# Side-chain variants of a minibinder against a bacterial GIY-YIG domain-containing protein

The binder covered a surface of a bacterial GIY-YIG domain-containing protein where an exposed strand runs between helices rich in arginine, lysine and tyrosine. All structures and binding outcomes here came from computational prediction, and none was measured experimentally.

Target sequence: MPPSEHEPGPPRPWFLYVLRCAGGALYTGVSTDVARRYRQHQAGKGARYTRLHPPSAIALVIEYPDRSTALKAEYAFKQLSAAAKRDFLARHGDAAG

Starting binder, 84 residues: NPRPPTPREYRRARRAARSVMRDIRAVYRGKGRPVRVRAVFESSDSESVYFALEVRTLGGRLLVVVSLPVKASTGEPSLSSEDQ

Folding the sequences together gives this model.
């Protein structure tokens, strides 16, 4: 059994990010490079939603040790009520936006 | 500007998409909400290959569409979806 087929690459951090978009909506994702992903959204290349509702700010960036952990965190964030999301963003995000 | 991906770019991007799909299925399964995930090629340019991932219940109801650009040069994925 070749070891290279089952050998994982080095772990790298993944980030949960939340964007504030036109119309007041939140748009969430996970990425290894939030700045690059944000630029894609601003240029209308990232998603249909953000082409129609361009982002105005990054509300949140949180580092996690891997993609699976970031995805679990994203799932949990999406399950929060609107009030709980605002509280979470205030505790963990950039309130200056 | 849009352009078709090279075969190598596409294979790399498909591999990344399948890995992301496995992780999504695992998250939903861990919450007792198993899903099927299907990758649909949307477009590509010099920077990325863009997929949409359709996340459905086992009965076929669409739950969410995840935007998945994969960096053409490295296979590095990012993903996002509309929050409610």
């Amino acid at each position: 059994m070749p070891p290279s087929e089952h050998e994982p690459g080095p772990p790298r951090p993944w980030f949960l990010y939340v964007l504030r978009c036109a119309g007041g909506a939140l748009y969430t994702g996970v990425s290894t490079d939030v700045a690059r992903r944000y630029r894609q959204h601003q240029a209308g290349k990232g998603a249909r939603y953000t082409r129609l509702h361009p982002p105005s700010a990054i509300a949140l960036v949180i580092e996690y040790p891997d993609r699976s952990t970031a995805l679990k965190a994203e799932y949990a964030f999406k399950q929060l009520s609107a009030a709980a999301k605002r509280d979470f963003l205030a505790r963990h995000g950039d309130a200056a936006g | 500007n849009p352009r078709p991906p090279t075969p190598r770019e596409y294979r790399r991007a498909r591999r990344a998409a399948r890995s992301v799909m496995r992780d999504i299925r695992a998250v939903y399964r861990g919450k007792g909400r198993p899903v099927r995930v299907r990758a649909v090629f949307e477009s590509s340019d010099s920077e990325s290959v863009y997929f949409a991932l359709e996340v459905r219940t086992l009965g076929g109801r669409l739950l969410v569409v995840v935007s998945l650009p994969v960096k053409a040069s490295t296979g590095e994925p990012s993903l996002s979806s509309e929050d409610q």

In the starting model, the binder's fourth strand paired with the target's backbone at Leu26, Thr28 and Val30. Its helix lay against target Arg67, Leu71 and Tyr75, while its other strands faced the stretch from target Arg36 to Ala47. Each variant was built on and compared with the reference, the best design up to that point.

## 1. Asp83→Ser

Asp83→Ser, at the end of the binder's fourth strand, gave a better predicted binder and became the reference. The aspartate had paired its backbone with target Leu26, rested against Leu26 and Thr28, and formed a salt bridge with Lys85. The serine only grazed target Leu26, Tyr27 and Lys78, so the contacts did not account for the improvement.

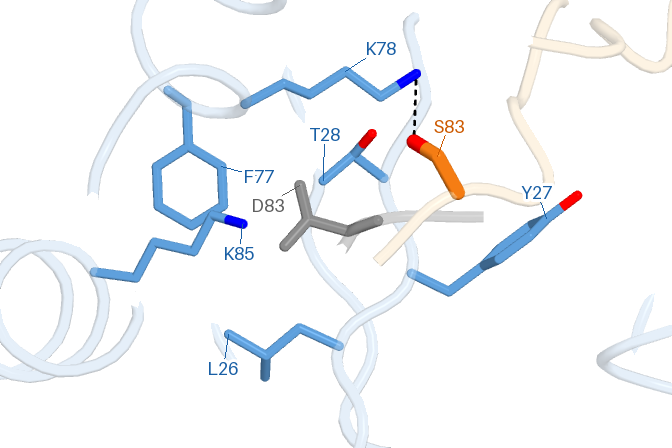
Binder Asp83→Ser near target Leu26, Thr28 and Lys85, with the old side chain gray, the new one orange and target residues blue. In every panel, a dashed line is a polar contact in that particular model; the text goes by what most predictions agree on, which may be fewer bonds.

## 2. Ser81→Thr and Glu82→Leu

Together, Ser81→Thr and Glu82→Leu made a far poorer predicted binder, and neither was kept. In the fourth strand, Ser81 had paired with the backbone of target Thr28 and hydrogen-bonded to Lys78, while binder Glu82 lay against target Tyr27. The variant could not be placed reliably on the target. Threonine's extra methyl may have crowded the paired strands, but this variant did not separate the two mutations.

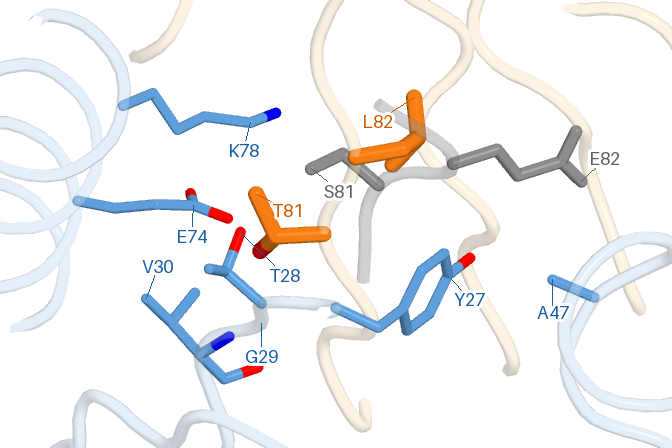
Binder Ser81→Thr and Glu82→Leu, overlaid on the reference pose, with target Tyr27, Thr28 and Lys78.

## 3. Gln84→Trp

With Gln84→Trp at its C-terminus, the design was a poorer predicted binder, so glutamine stayed. Gln84 had used its backbone to hydrogen-bond to target Lys85, whereas tryptophan merely brushed that lysine. A large ring generally helps when it can be buried, and this one apparently found no pocket.

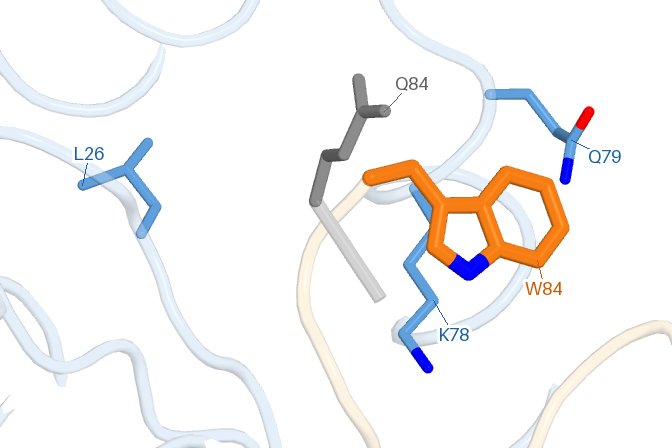
Binder Gln84→Trp with target Leu26, Lys78 and Gln79.

## 4. Glu47→Tyr

Glu47→Tyr produced a much poorer predicted binder and was dropped. In the loop before the binder's second strand, Glu47 had made only marginal contact with target Arg36, although the two had formed a salt bridge in the starting model. The tyrosine variant had no dependable pose. Negative charge may matter beside this basic patch, but so light a contact hardly explained so large a loss.

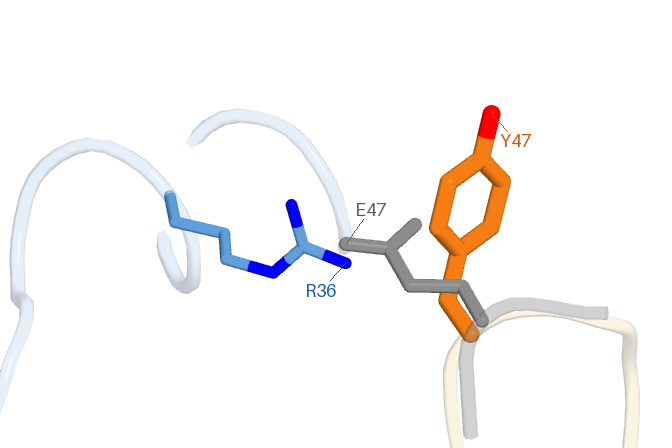
Binder Glu47→Tyr beside target Arg36.

## 5. Tyr28→Gln

The helix mutation Tyr28→Gln left a far poorer predicted binder, and the reference stood. Binder Tyr28 had leaned on target Tyr75, and without it the arrangement of the complex became uncertain. A flexible, polar glutamine probably could not replace the broad surface that one aromatic ring offers another.

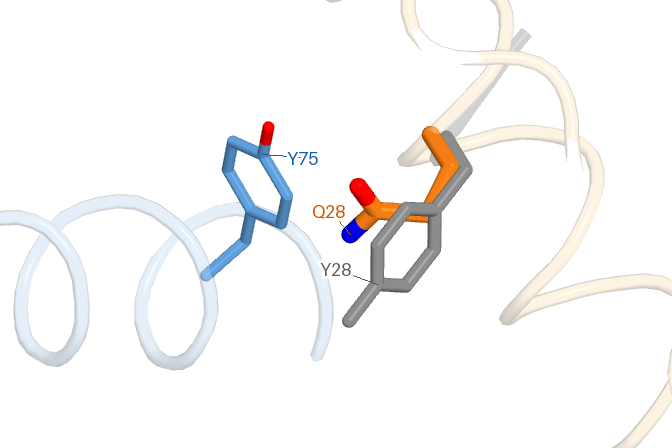
Binder Tyr28→Gln, superimposed on the reference pose, beside target Tyr75.

## 6. Ser80→Leu

The Ser80→Leu variant was a much poorer predicted binder and was set aside. From the middle of the fourth strand, Ser80 had hydrogen-bonded to target Tyr27 and Arg37 while sitting against the tyrosine. No trustworthy binding mode emerged with leucine, which lacks a hydroxyl and was probably too bulky for this polar spot.

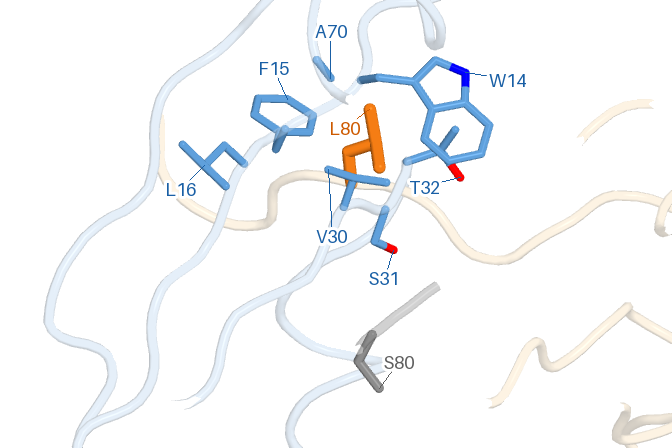
Binder Ser80→Leu, laid onto the reference pose, with target Trp14, Val30, Ser31 and Thr32.

## 7. Ser67→Tyr

Ser67→Tyr, in the third strand, resulted in a far poorer predicted binder, and serine was retained. It had hydrogen-bonded to target Arg37 and the backbone of Gly46, and nestled against Ala47. The variant's position on the target was unresolved. A serine that reaches the opposing backbone implies a close approach, likely too close for a tyrosine ring.

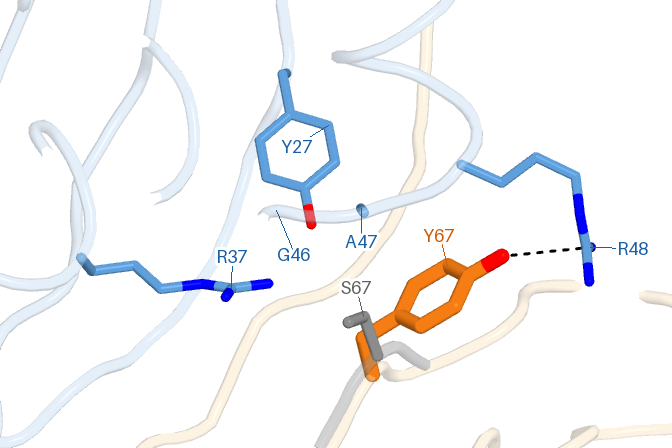
Binder Ser67→Tyr with target Arg37, Gly46 and Ala47.

## 8. Lys31→Asn

Lys31→Asn, at the end of the helix, made the design a better predicted binder and joined Ser83 in the reference. Both lysine and asparagine lay against target Tyr75, and elsewhere binder Leu79 gained contact with target Leu71. The shorter, neutral side chain may have helped by keeping the packing while removing positive charge near a basic surface.

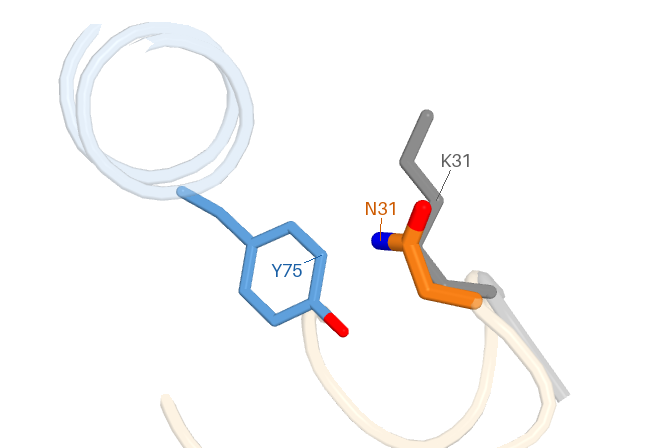
Binder Lys31→Asn next to target Tyr75.

## 9. Ser78→Ala

After Ser78→Ala, the design was a much poorer predicted binder, and the mutation was discarded. This fourth-strand serine had hydrogen-bonded to target Ser31 and touched both Ser31 and Arg37. The alanine variant did not settle convincingly on the target. Since alanine removes only the hydroxyl, the hydrogen bond was probably important, and small size alone was not enough.

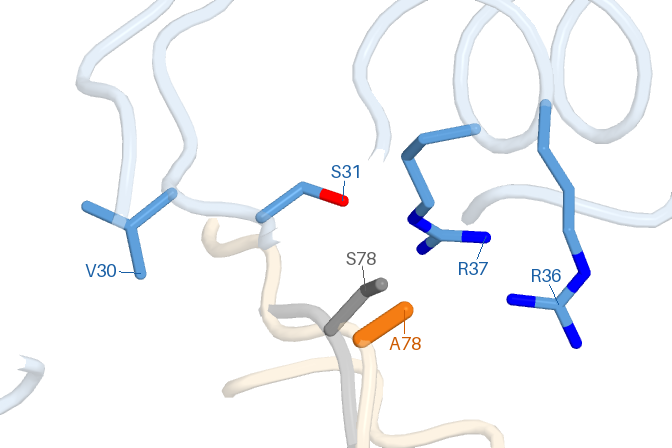
Binder Ser78→Ala with target Val30, Ser31 and Arg37.

## 10. Ser83→Thr

Ser83→Thr gave a comparable predicted binder, so the reference kept serine. As modelled in the current reference, Ser83 paired with the backbone of target Leu26, touched Lys78 and hydrogen-bonded to Lys85. Threonine preserved the pairing and lay against target Leu26, Thr28 and Lys85, while binder Pro69 picked up target Gln40. The added packing may have roughly offset the lost hydrogen bond.

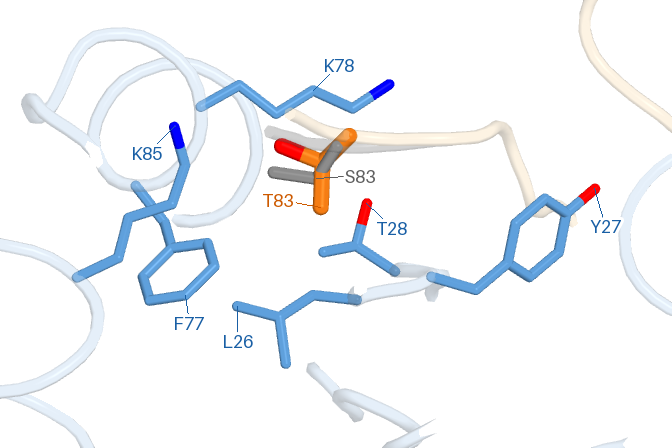
Binder Ser83→Thr with target Leu26, Thr28, Lys78 and Lys85.

## 11. Ser19→Tyr

Introducing Ser19→Tyr into the helix yielded a poorer predicted binder, which was not carried forward. Serine had hydrogen-bonded to target Arg67, whereas the longer tyrosine reached the backbone of target Glu5. This exchanged a partner on a helix for one near the N-terminus, plausibly a more mobile and less useful anchor.

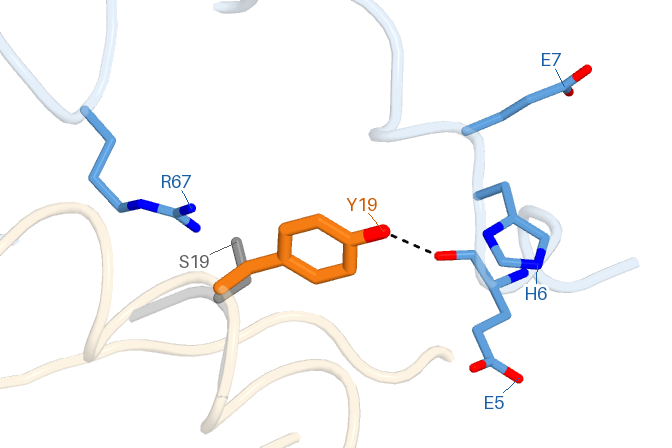
Binder Ser19→Tyr with target Glu5, His6, Glu7 and Arg67.

## 12. Ser48→Ala and Ser83→Asp

The variant combining Ser48→Ala and Ser83→Asp was a poorer predicted binder, and both serines stayed. In the second strand, alanine lost the hydrogen bond to target Gln40 and found no lasting replacement. Binder Asp83 kept the pairing with target Leu26 and formed a salt bridge with Lys85, but no longer touched Lys78. Binder Leu79 also lost target Leu71, and backbone hydrogen bonds from binder Ser81 and Gln84 to target Thr28 and Lys85 disappeared. The result agreed with the preference for Ser83 in variant 1, though either mutation could have contributed.

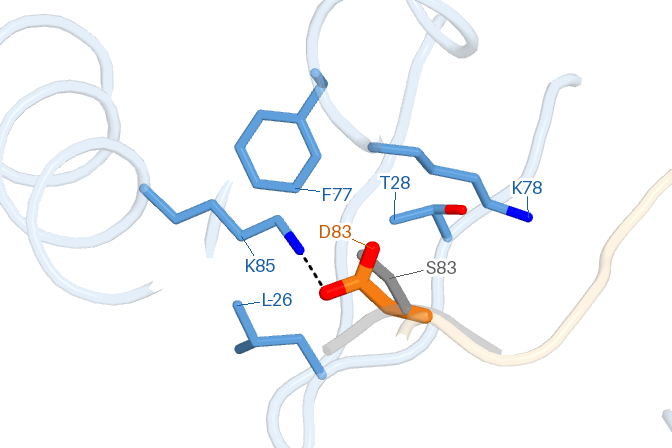
Binder Ser83→Asp with target Leu26, Thr28, Lys78 and Lys85.

## 13. Leu79→Phe and Ser80→Tyr

Pairing Leu79→Phe with Ser80→Tyr led to a far poorer predicted binder, leaving the reference unchanged. Binder Leu79 had made backbone hydrogen bonds with target Tyr17 and Val30 and fitted against Val30 and Leu71. Binder Ser80 had bonded to target Tyr27 and Arg37. No reliable complex was obtained. Adjacent rings may have kept the strands apart, but the effect of phenylalanine alone remained unknown.

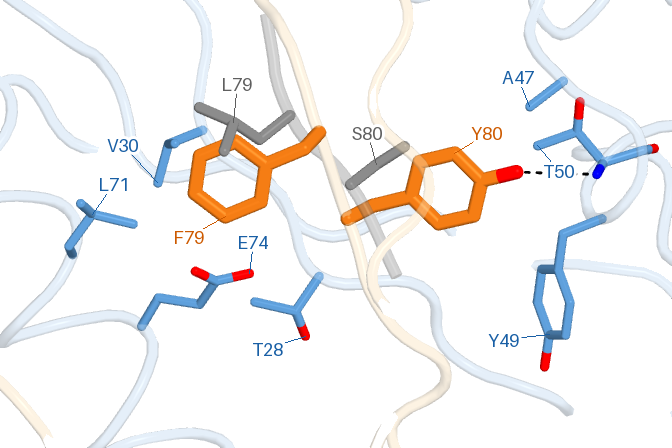
Binder Leu79→Phe and Ser80→Tyr with target Thr28, Val30, Tyr49 and Leu71.

## 14. Leu79→Arg

Leu79→Arg made a much poorer predicted binder and was not kept. Leucine had occupied a hydrophobic site between target Val30 and Leu71, while its backbone held the strand pairing. With arginine the binding geometry was undetermined, probably because a long, charged side chain is costly to bury among nonpolar neighbours.

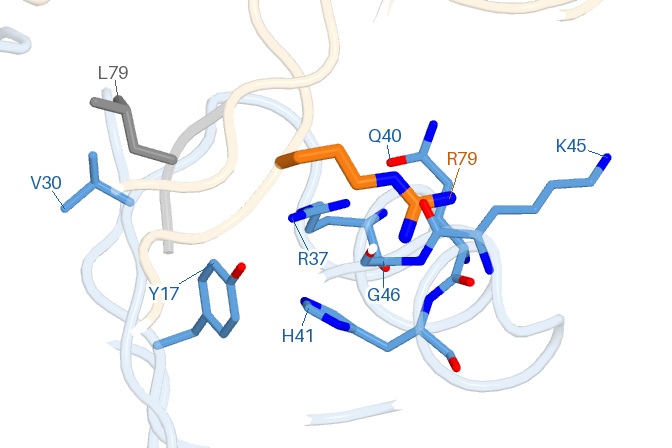
Binder Leu79→Arg, overlaid on the reference pose, with target Tyr17, Val30 and Arg37.

## 15. Pro69→Ser

With Pro69→Ser in the third strand, the variant was a better predicted binder and replaced the reference. Proline had rested on target Arg37, whereas serine hydrogen-bonded to Gln40. New hydrogen bonds also linked binder Ser48 to target Arg36, the binder's Ser67 backbone to target Arg37, and binder Ser80 to target His41 in place of Tyr27. Binder Ser78 and Leu79 lost their packing against target Ser31 and Leu71, respectively. Proline lacks a backbone NH and fits strands poorly, so serine may have relaxed the strand as well as supplying a hydroxyl.

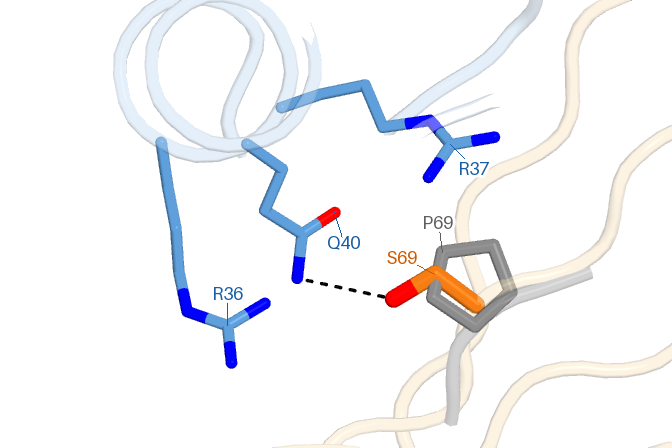
Binder Pro69→Ser with target Arg36, Arg37 and Gln40.

## 16. Ala52→Ser and Glu82→Leu

Ala52→Ser and Glu82→Leu together gave a better predicted binder, and both entered the reference. In the second strand, Ala52 had lacked a consistent partner, and serine only skimmed target Ala47. Binder Leu82 kept glutamate's contacts with target Tyr27 and Tyr49 and added His53, a cluster of rings suited to a nonpolar side chain. Binder Tyr50 gained a hydrogen bond to target Gln40 and contact with Gly46, while binder Glu42 took over from Ser67 against target Ala47.

Neither mutation was tested alone, so the credit could not be divided. Leucine's acceptance here did suggest that Ser81→Thr had been the difficulty in variant 2, although the background differed.

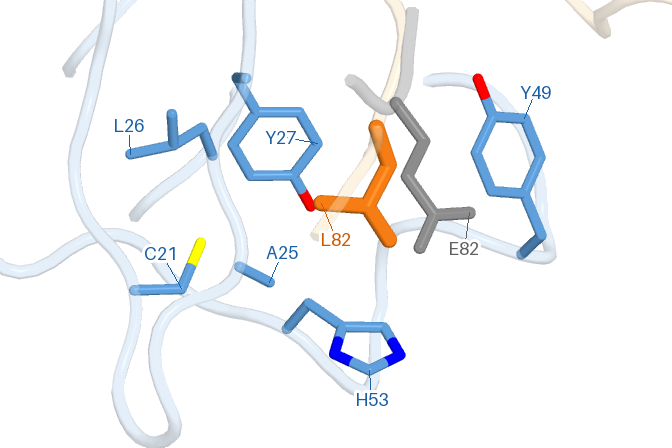
Binder Glu82→Leu with target Tyr27, Tyr49 and His53.

## 17. Ser48→Ala

On its own, Ser48→Ala left about as good a predicted binder as the reference, which kept serine. Hydrogen bonds to target Arg36 and Gln40 gave way to faint contacts, and binder Tyr50 also lost its bond to Gln40. These bonds appeared dispensable here. That pointed toward Ser83→Asp as the cost in variant 12, with the caveat that the reference had since changed.

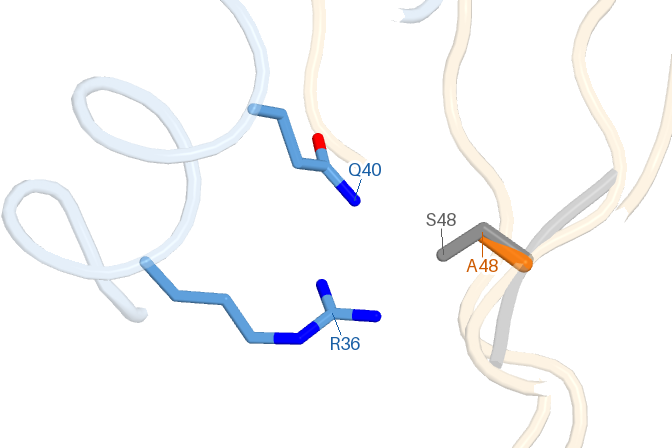
Binder Ser48→Ala beside target Arg36 and Gln40.

## The final design and what the target favors

Variant 16 was the best overall and a far better predicted binder than the start. It carried Lys31→Asn, Ala52→Ser, Pro69→Ser, Glu82→Leu and Asp83→Ser, and its interface was modelled with confidence.

Final binder: NPRPPTPREYRRARRAARSVMRDIRAVYRGNGRPVRVRAVFESSDSESVYFSLEVRTLGGRLLVVVSLSVKASTGEPSLSSLSQ

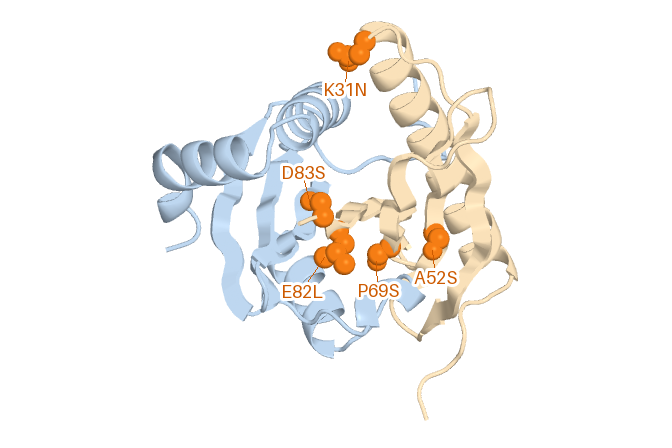
The whole final complex, with the target pale blue, the binder pale orange and side chains that differ from the start as orange spheres.

The predictions favored a binder strand paired with target Leu26, Thr28 and Val30, with side chains matched closely to their surroundings. On the binder, that meant serine at 78 and 80 for hydrogen bonding, hydrophobic leucine at 79, and probably serine at 81. Leucine at 82 fitted against the target's aromatic cluster, though it was favored only in combination with Ser52. At 83, neutral serine was preferred to aspartate, and threonine served about equally well.

Around that strand, the predictions favored an aromatic residue at binder position 28 and asparagine over lysine at 31, both against target Tyr75. They also favored small hydroxyl side chains at binder positions 67 and 69, facing target Arg37 and Gln40. Binder Glu47 near target Arg36 and binder Ser19 near target Arg67 were worth keeping, whereas position 48 tolerated alanine in the final background.

The changes to avoid in the binder, by these predictions, were bulky replacements at 19, 47, 67, 80 and 84, arginine at 79, proline at 69, and loss of the ring at 28 or the hydroxyl at 78.